# Designing a minibinder for a TonB C-terminal domain-containing protein

The target is a TonB C-terminal domain-containing protein from Noviherbaspirillum.

Target sequence: MLSALAAFPAFAVDPDSFRERVLLARDAQDDEQFHSYTEQMAREAGQHFAHTMRKCWTQSQRDPKPFVLVADIGADGRPHDVAVKPAHGAARCFASGFAAVRYLPPPEYPDRDGFPVMVRIGGHK

Starting binder sequence: DSPFEIDFPPFDKEEAREQIKEKEREYEEALANSDDPESREVRRKRALLYVYLGMYEGFFGDEDQ

Folding the sequences together gives this model.
Amino acid sequence: MLSALAAFPAFAVDPDSFRERVLLARDAQDDEQFHSYTEQMAREAGQHFAHTMRKCWTQSQRDPKPFVLVADIGADGRPHDVAVKPAHGAARCFASGFAAVRYLPPPEYPDRDGFPVMVRIGGHK
Amino acid sequence: DSPFEIDFPPFDKEEAREQIKEKEREYEEALANSDDPESREVRRKRALLYVYLGMYEGFFGDEDQ
């Protein structure tokens, strides 16, 4: 990196594509090193997911199109960089509810500010 | 794959119970097909079952009191 062009900071330093974030999160959640956290988060997360789903689905749609959420869980347990695809109304509603919850504080994840997670809602037919 | 891959949520208590039974069967099958009860596949199915149990509590837990 030798110049302002080489430091083209727009999205080159930070942006993982959405797909790359999904794959990273799947790897992290499947990784033996983090399996204790993954399992304990799984014990906690379902109840939060249900509360958010009740709010988002009963108000707008009972059967929204499938979507995927990615986020990084900070060391304090608070999600950040929450994104959804496709970003339809129910998905954005779910993302807001997800971002509002403080989860179990994660272990440190290498070279990243936060523990990467993904959630897929629907799409299994 | 990930333990957070969820079918559409049930709004019916009986449907939710059937989803849990399905995840229990999937977990039991993974255990039966594995030499290691802490293998990757067994861990995935167990965590997924935990998510569905938590969702049941979140949707219907008030009714169990």

All structures and binding outcomes here are predictions, with no measured affinities behind them.

## The N-terminal loop and the end of helix 2

The first design applies E5L/D7S/G54N to the starting binder, our initial parent. In the binder's loop, E5 forms a salt bridge with target R26 and rests against R120, while D7 grazes target G122. In helix 2, G54 makes a backbone hydrogen bond with target Q47.

Predicted affinity falls sharply, and no reliable bound structure emerges. Glycine lets backbones approach closely, so asparagine may crowd the target, though the loop substitutions could also contribute.

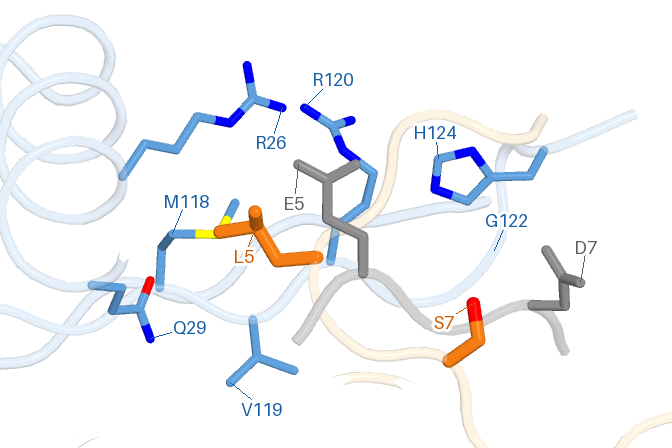
E5L and D7S, laid onto the parent's pose near target R26, R120 and G122, with old side chains in gray, new ones in orange and target residues in blue. Here and below, any dashes link polar atoms that lie close in one sampled model; only those that persist from model to model count as bonds in the text.

Next comes E5D/M55F/F59Q. Besides shortening E5, it alters two hydrophobic residues of helix 2: M55 touches target G46, A50 and M53, and F59 covers target A50, M53 and R54.

This design is expected to be a much weaker binder. D5 pairs with target R120, F55 meets F49, A50 and M53, and Q59 makes only a backbone hydrogen bond to R54. Losing the aromatic cover at 59 is a plausible cause, as is extra bulk at 55.

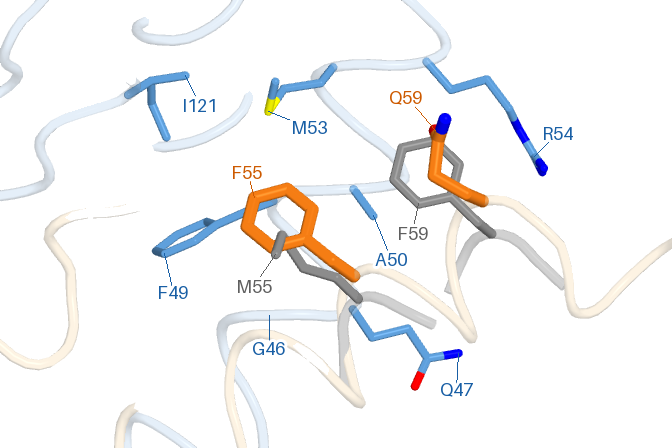
M55F and F59Q beside target F49, A50, M53 and R54.

E5Q/V51L/M55L removes the charge that pairs with target R26 and puts leucine at two helix positions. V51 sits against target A42 and F49, and M55 against G46, A50 and M53.

The predicted effect is positive, and this design becomes the parent. Q5 still lies along target R120, L51 keeps valine's partners, and L55 retains G46 and A50. Binder R43 also gains a hydrogen bond to the backbone of target D30. The leucines may fit this nonpolar surface more snugly, but no substitution can be credited alone.

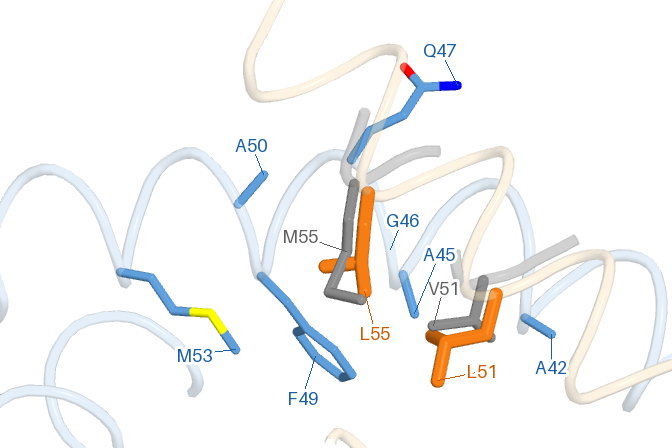
V51L and M55L with target A42, G46, F49 and A50.

## The polar contacts of helix 2

R46K/Y50E/G54K changes three residues along the helix. Binder R46 forms a salt bridge with target E39, Y50 leans on target E39 and R43, and G54 meets the backbone of Q47.

The substitutions are expected to reduce affinity greatly, and the model cannot place the binder with confidence. Glutamate at 50 might be repelled by target E39, and lysine at 54 again adds a side chain where space may be tight.

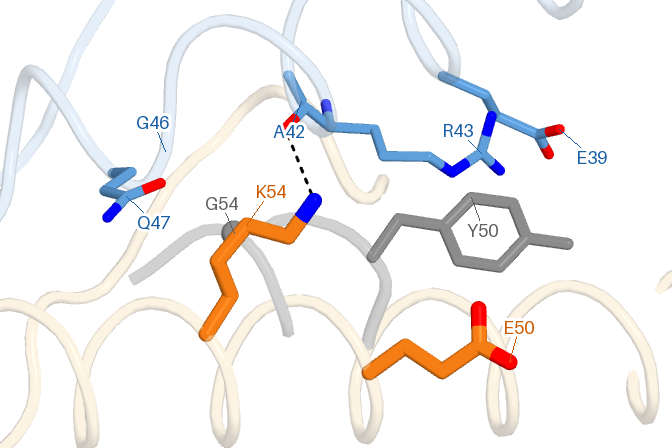
G54K and Y50E near target E39, R43 and Q47.

In D7M/R40Y/R44K, the replaced aspartate touches target H124. Both arginines engage target D30, R44 through a salt bridge.

Predicted affinity falls. M7 reaches target G123, H124 and K125 and bonds to the G122 backbone, while Y40 hydrogen-bonds to Q29 and D30. However, K44 only brushes Q29, and binder R43 loses its bond to D30. The new contacts apparently fail to compensate for disturbing the arginines around that acid.

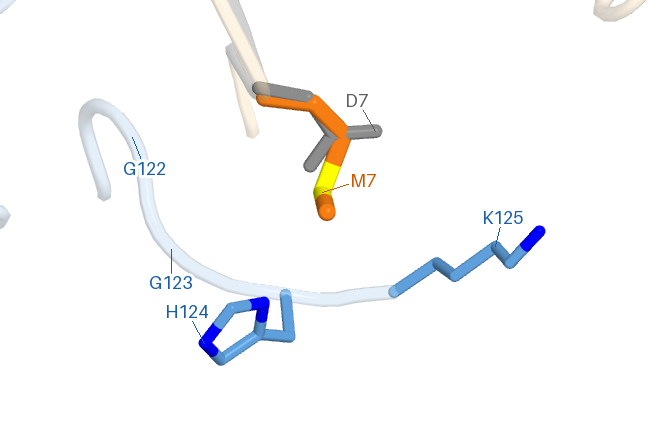
D7M alongside target G122, G123, H124 and K125.

D1F/F11L/R43E spans the loop and the helix. D1 scarcely reaches target R26, and F11 lies on target M53, R54 and W57. Binder R43 bonds to the target's D30 backbone and touches E32 and H35.

The predicted effect is strongly negative, with no dependable binding mode. Charge reversal is a likely contributor, since the new glutamate would face an acidic stretch of the target.

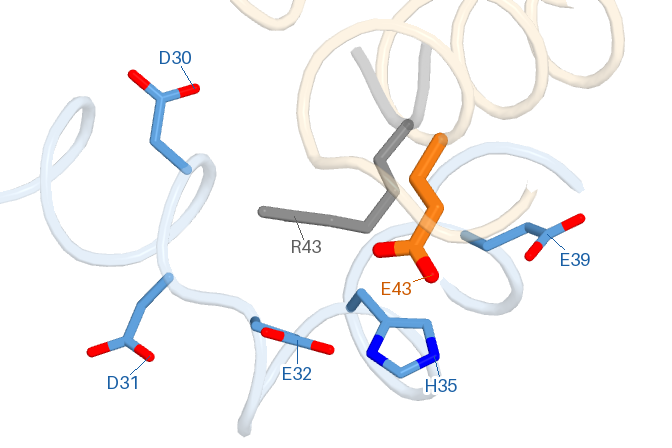
R43E near target D30, E32, H35 and E39.

Q5E/R40S/Y50D restores the original glutamate beside target R120. It also shortens R40, which contacts target D30, and Y50, which contacts target E39 and R43.

A much weaker binder is expected. E5 stays against R120, S40 makes only a glancing contact with target H35, and D50 forms a salt bridge with target R43. An attractive new pair evidently need not improve the whole design: the cost may lie in losing arginine at 40 or placing an acid near target E39.

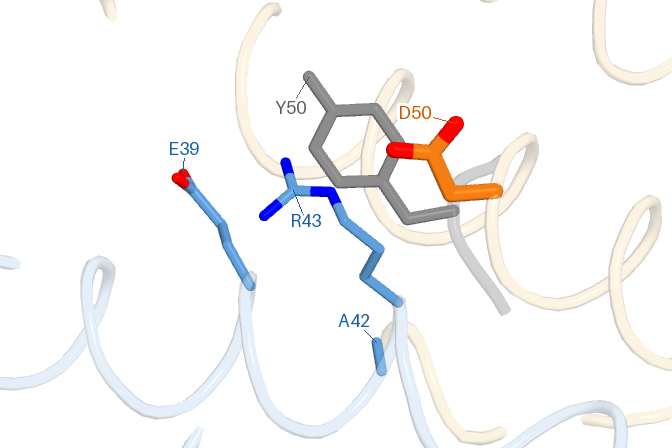
Y50D with target E39, A42 and R43.

R40K/R44M/G58Y revisits the two arginines at target D30. It also replaces G58, which makes a backbone hydrogen bond to target H51.

Predicted affinity drops steeply, leaving the binder's position uncertain. Methionine cannot reproduce the R44 salt bridge, and tyrosine may be too large for a glycine site. Either could account for the result.

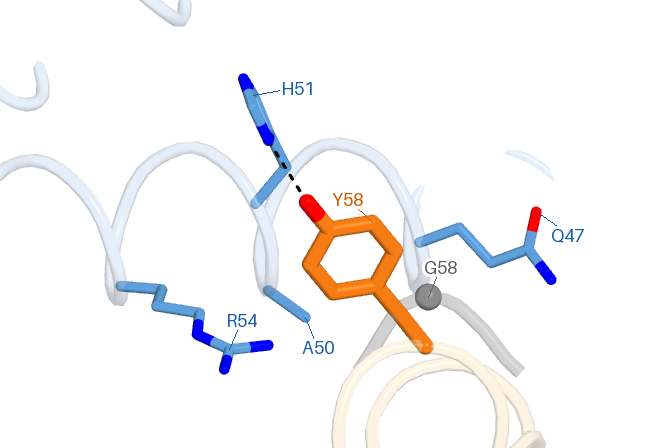
G58Y near target Q47, A50, H51 and R54.

## The loop along the target strand

I6Y/Y50E/G58Y combines two helix substitutions already seen, at the residues facing target E39/R43 and H51, with one in the loop. I6 tucks against target F49 and I121, while its backbone hydrogen-bonds to R120 and G122 like an added β-strand.

This combination is expected to reduce affinity severely, and it yields no trustworthy complex. Tyrosine could overfill the isoleucine site and disrupt that pairing. However, both of its companions appeared in earlier designs with similar outcomes, so its own effect is unclear.

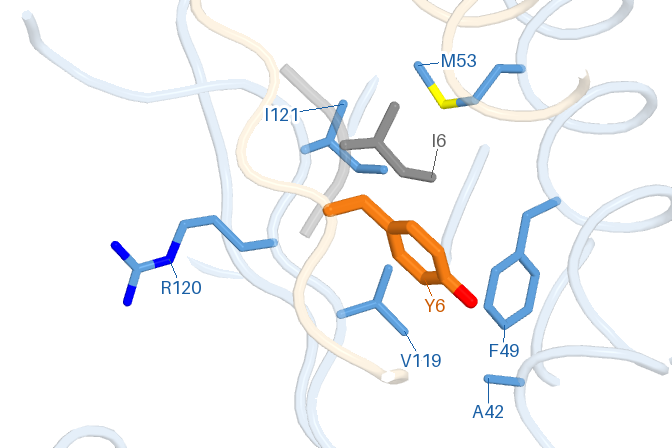
I6Y among target F49, M53, R120 and I121.

The following design is P3V/F8Y/Y50N. In the parent, P3 touches target Q29 and T38, F8 touches target D63, and Y50 lies against target E39 and R43.

Predicted affinity rises, making this the new parent. V3 makes a backbone hydrogen bond to target Q29, plausibly helped by the amide hydrogen that proline lacks. Nearby, binder D1 and S2 gain hydrogen bonds to target Q29 and M118, respectively. N50 bonds to the target's E39 backbone and still touches R43, suggesting that a neutral amide suits this site better than an acid. Y8 has no persistent target contact. The individual contributions remain unresolved.

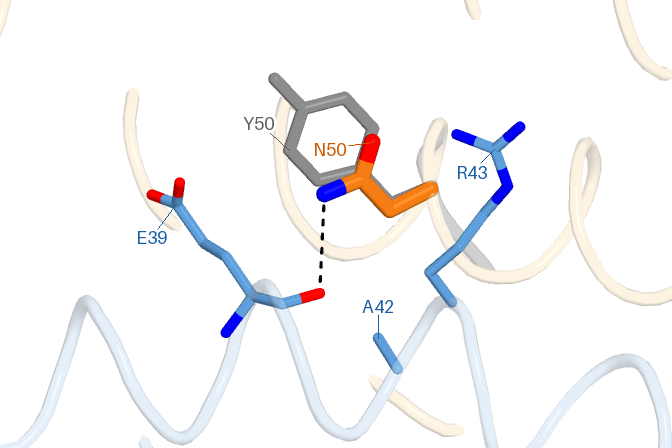
Y50N beside target E39, A42 and R43.

S2N/Q5D/K23R alters S2, which bonds to the backbone of target M118, and Q5, which rests on target R120. K23, in helix 1, has no lasting contact with the target.

Predicted affinity is essentially unchanged, so the parent stays. N2 preserves the hydrogen bond, D5 remains against R120, and R23 stays clear of the target. Small gains along the loop may offset binder F4 losing contact with target A45, F49 and M118.

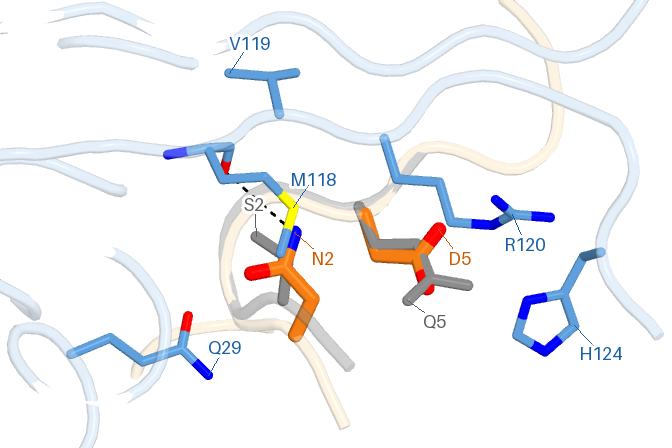
S2N and Q5D near target M118, V119 and R120.

S2N/Q5D/K13R repeats those substitutions opposite target M118 and R120, now with a change at K13, another helix 1 residue without a steady partner.

Again the predicted effect is neutral, and the parent is retained. N2 touches M118 without the hydrogen bond, D5 forms a salt bridge with R120, and R13 finds no partner. Position 5 seems to tolerate several polar residues, which also makes aspartate a less likely cause of the E5D/M55F/F59Q result.

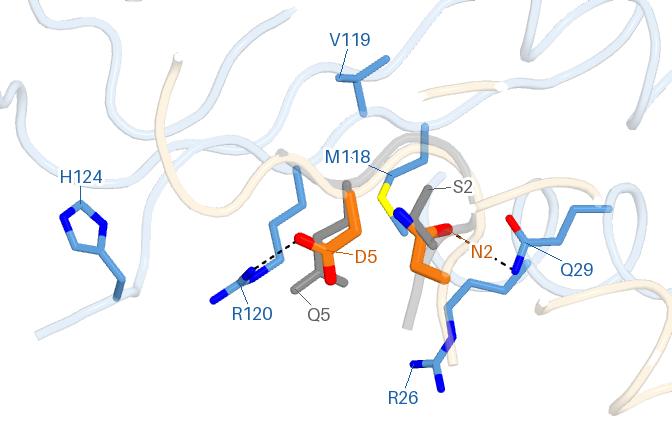
S2N and Q5D with target R26, M118 and R120.

## The hydrophobic contacts and their rim

F4M/R43K/R46K replaces a ring nestled among target M41, A42, A45, F49, M118 and V119. It also swaps binder R43, at target D30, E32 and H35, and binder R46, paired with E39.

The design is expected to bind about as well as the parent, which remains in place. M4 touches target F49, V117 and V119 and keeps the backbone bond to R120. K46 still contacts E39, while K43 takes over the salt bridge. Preserving hydrophobicity and charge appears sufficient here.

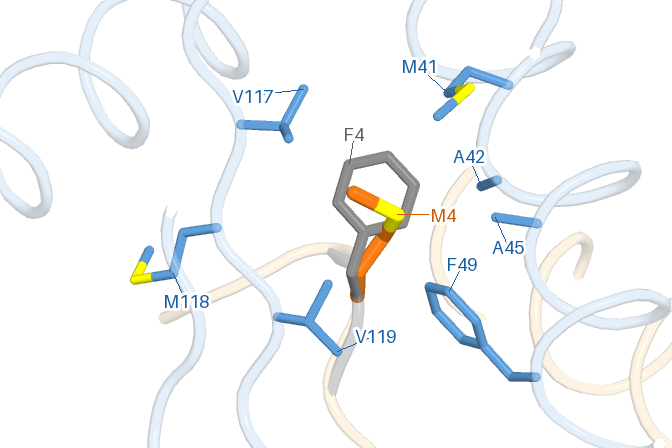
F4M among target M41, A42, F49, V117 and V119.

I6K/F11I/F59K changes three residues that all touch target M53. I6 also contacts target F49 and I121, F11 contacts W57, and F59 contacts A50 and R54.

The predicted effect is large and negative, and no bound arrangement is well supported. Lysine at 6 would bring charge into a nonpolar site, while lysine at 59 could be repelled by target R54.

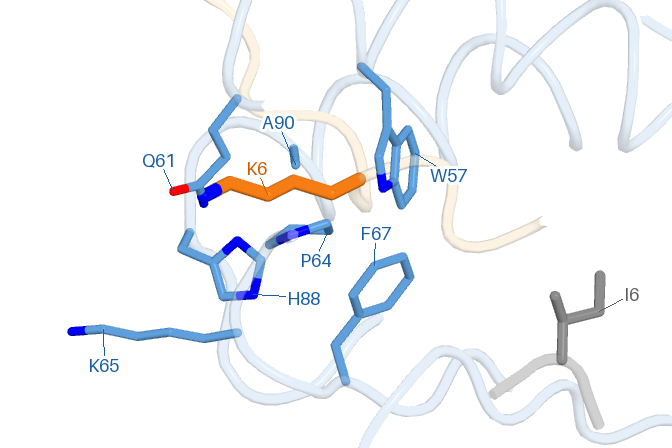
I6K, laid onto the parent's pose, with target W57, Q61, P64 and F67.

With Q5L/E22K/G54D, the affected contacts are Q5 against target R120, a salt bridge from E22 to target K125, and the G54 backbone bond to target Q47.

Predicted affinity falls a long way, and the complex is too uncertain to interpret. Every replacement of G54 has accompanied such a result, which points to limited room there. Still, E22K turns an attraction into a possible repulsion, and leucine at 5 has appeared only alongside G54 substitutions.

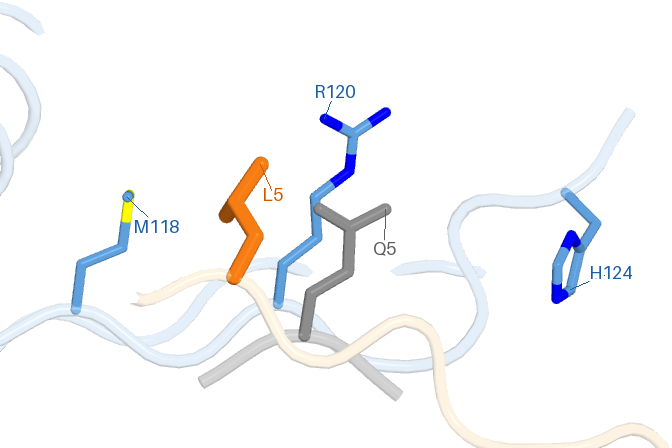
Q5L near target M118, R120 and H124.

F11Q/R43H/L51V changes the ring on target M53 and W57, the arginine at target D30, E32 and H35, and the leucine on target A42 and F49.

Predicted affinity holds about level, and the parent is kept. Q11 contacts target R62 instead, and V51 retains only A42. H43 hydrogen-bonds to target E39 and the Q29 backbone, perhaps compensating for the lost hydrophobic contact. Neither an aromatic ring at 11 nor arginine at 43 appears indispensable.

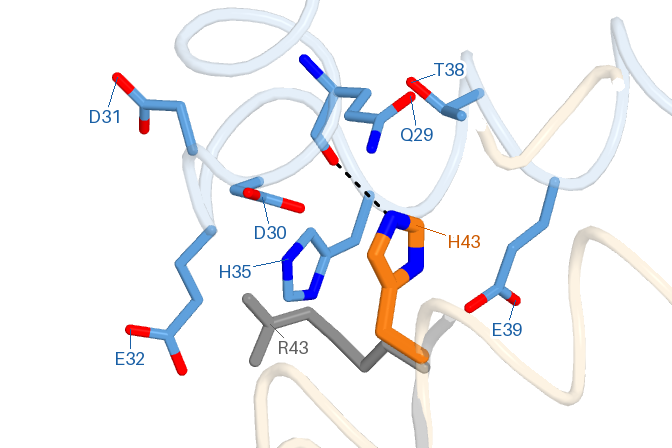
R43H with target Q29, H35, T38 and E39.

## The complete interface

The best design carries P3V/E5Q/F8Y/Y50N/V51L/M55L. It is expected to be a much stronger binder than the starting sequence, and its interface is modelled with confidence.

Final binder sequence: DSVFQIDYPPFDKEEAREQIKEKEREYEEALANSDDPESREVRRKRALLNLYLGLYEGFFGDEDQ

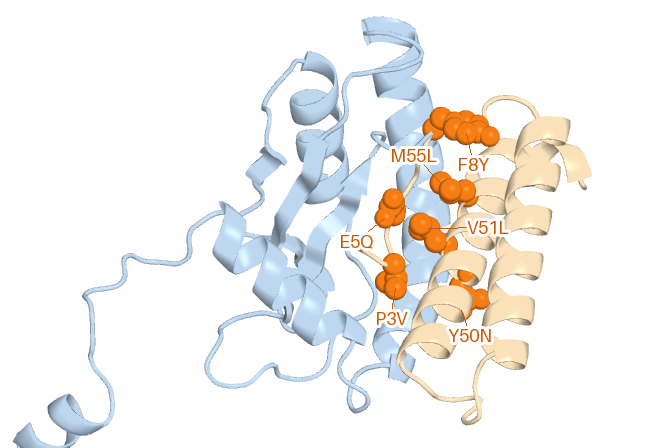
The final complex, with the target in pale blue, the binder in pale orange and side chains that differ from the start as orange spheres.

The predictions favor a binder loop that pairs its backbone with target R120 and G122, with phenylalanine or methionine at 4 and isoleucine at 6 facing F49 and its neighbors. Valine suits position 3, and polar residues suit 2 and 5. In helix 2, they favor leucines at 51 and 55 and phenylalanine at 59, covering the target's nonpolar surface from A42 to M53.

Around that core, the predictions favor arginines at binder positions 40 and 44 for target D30, arginine, lysine or histidine at 43, a basic residue at 46, and asparagine at 50. They argue against acids at 43 or 50, lysine at 6 or 59, and replacing the glycines at 54 or 58. Because every design changes several residues together, these preferences are inferences from combinations.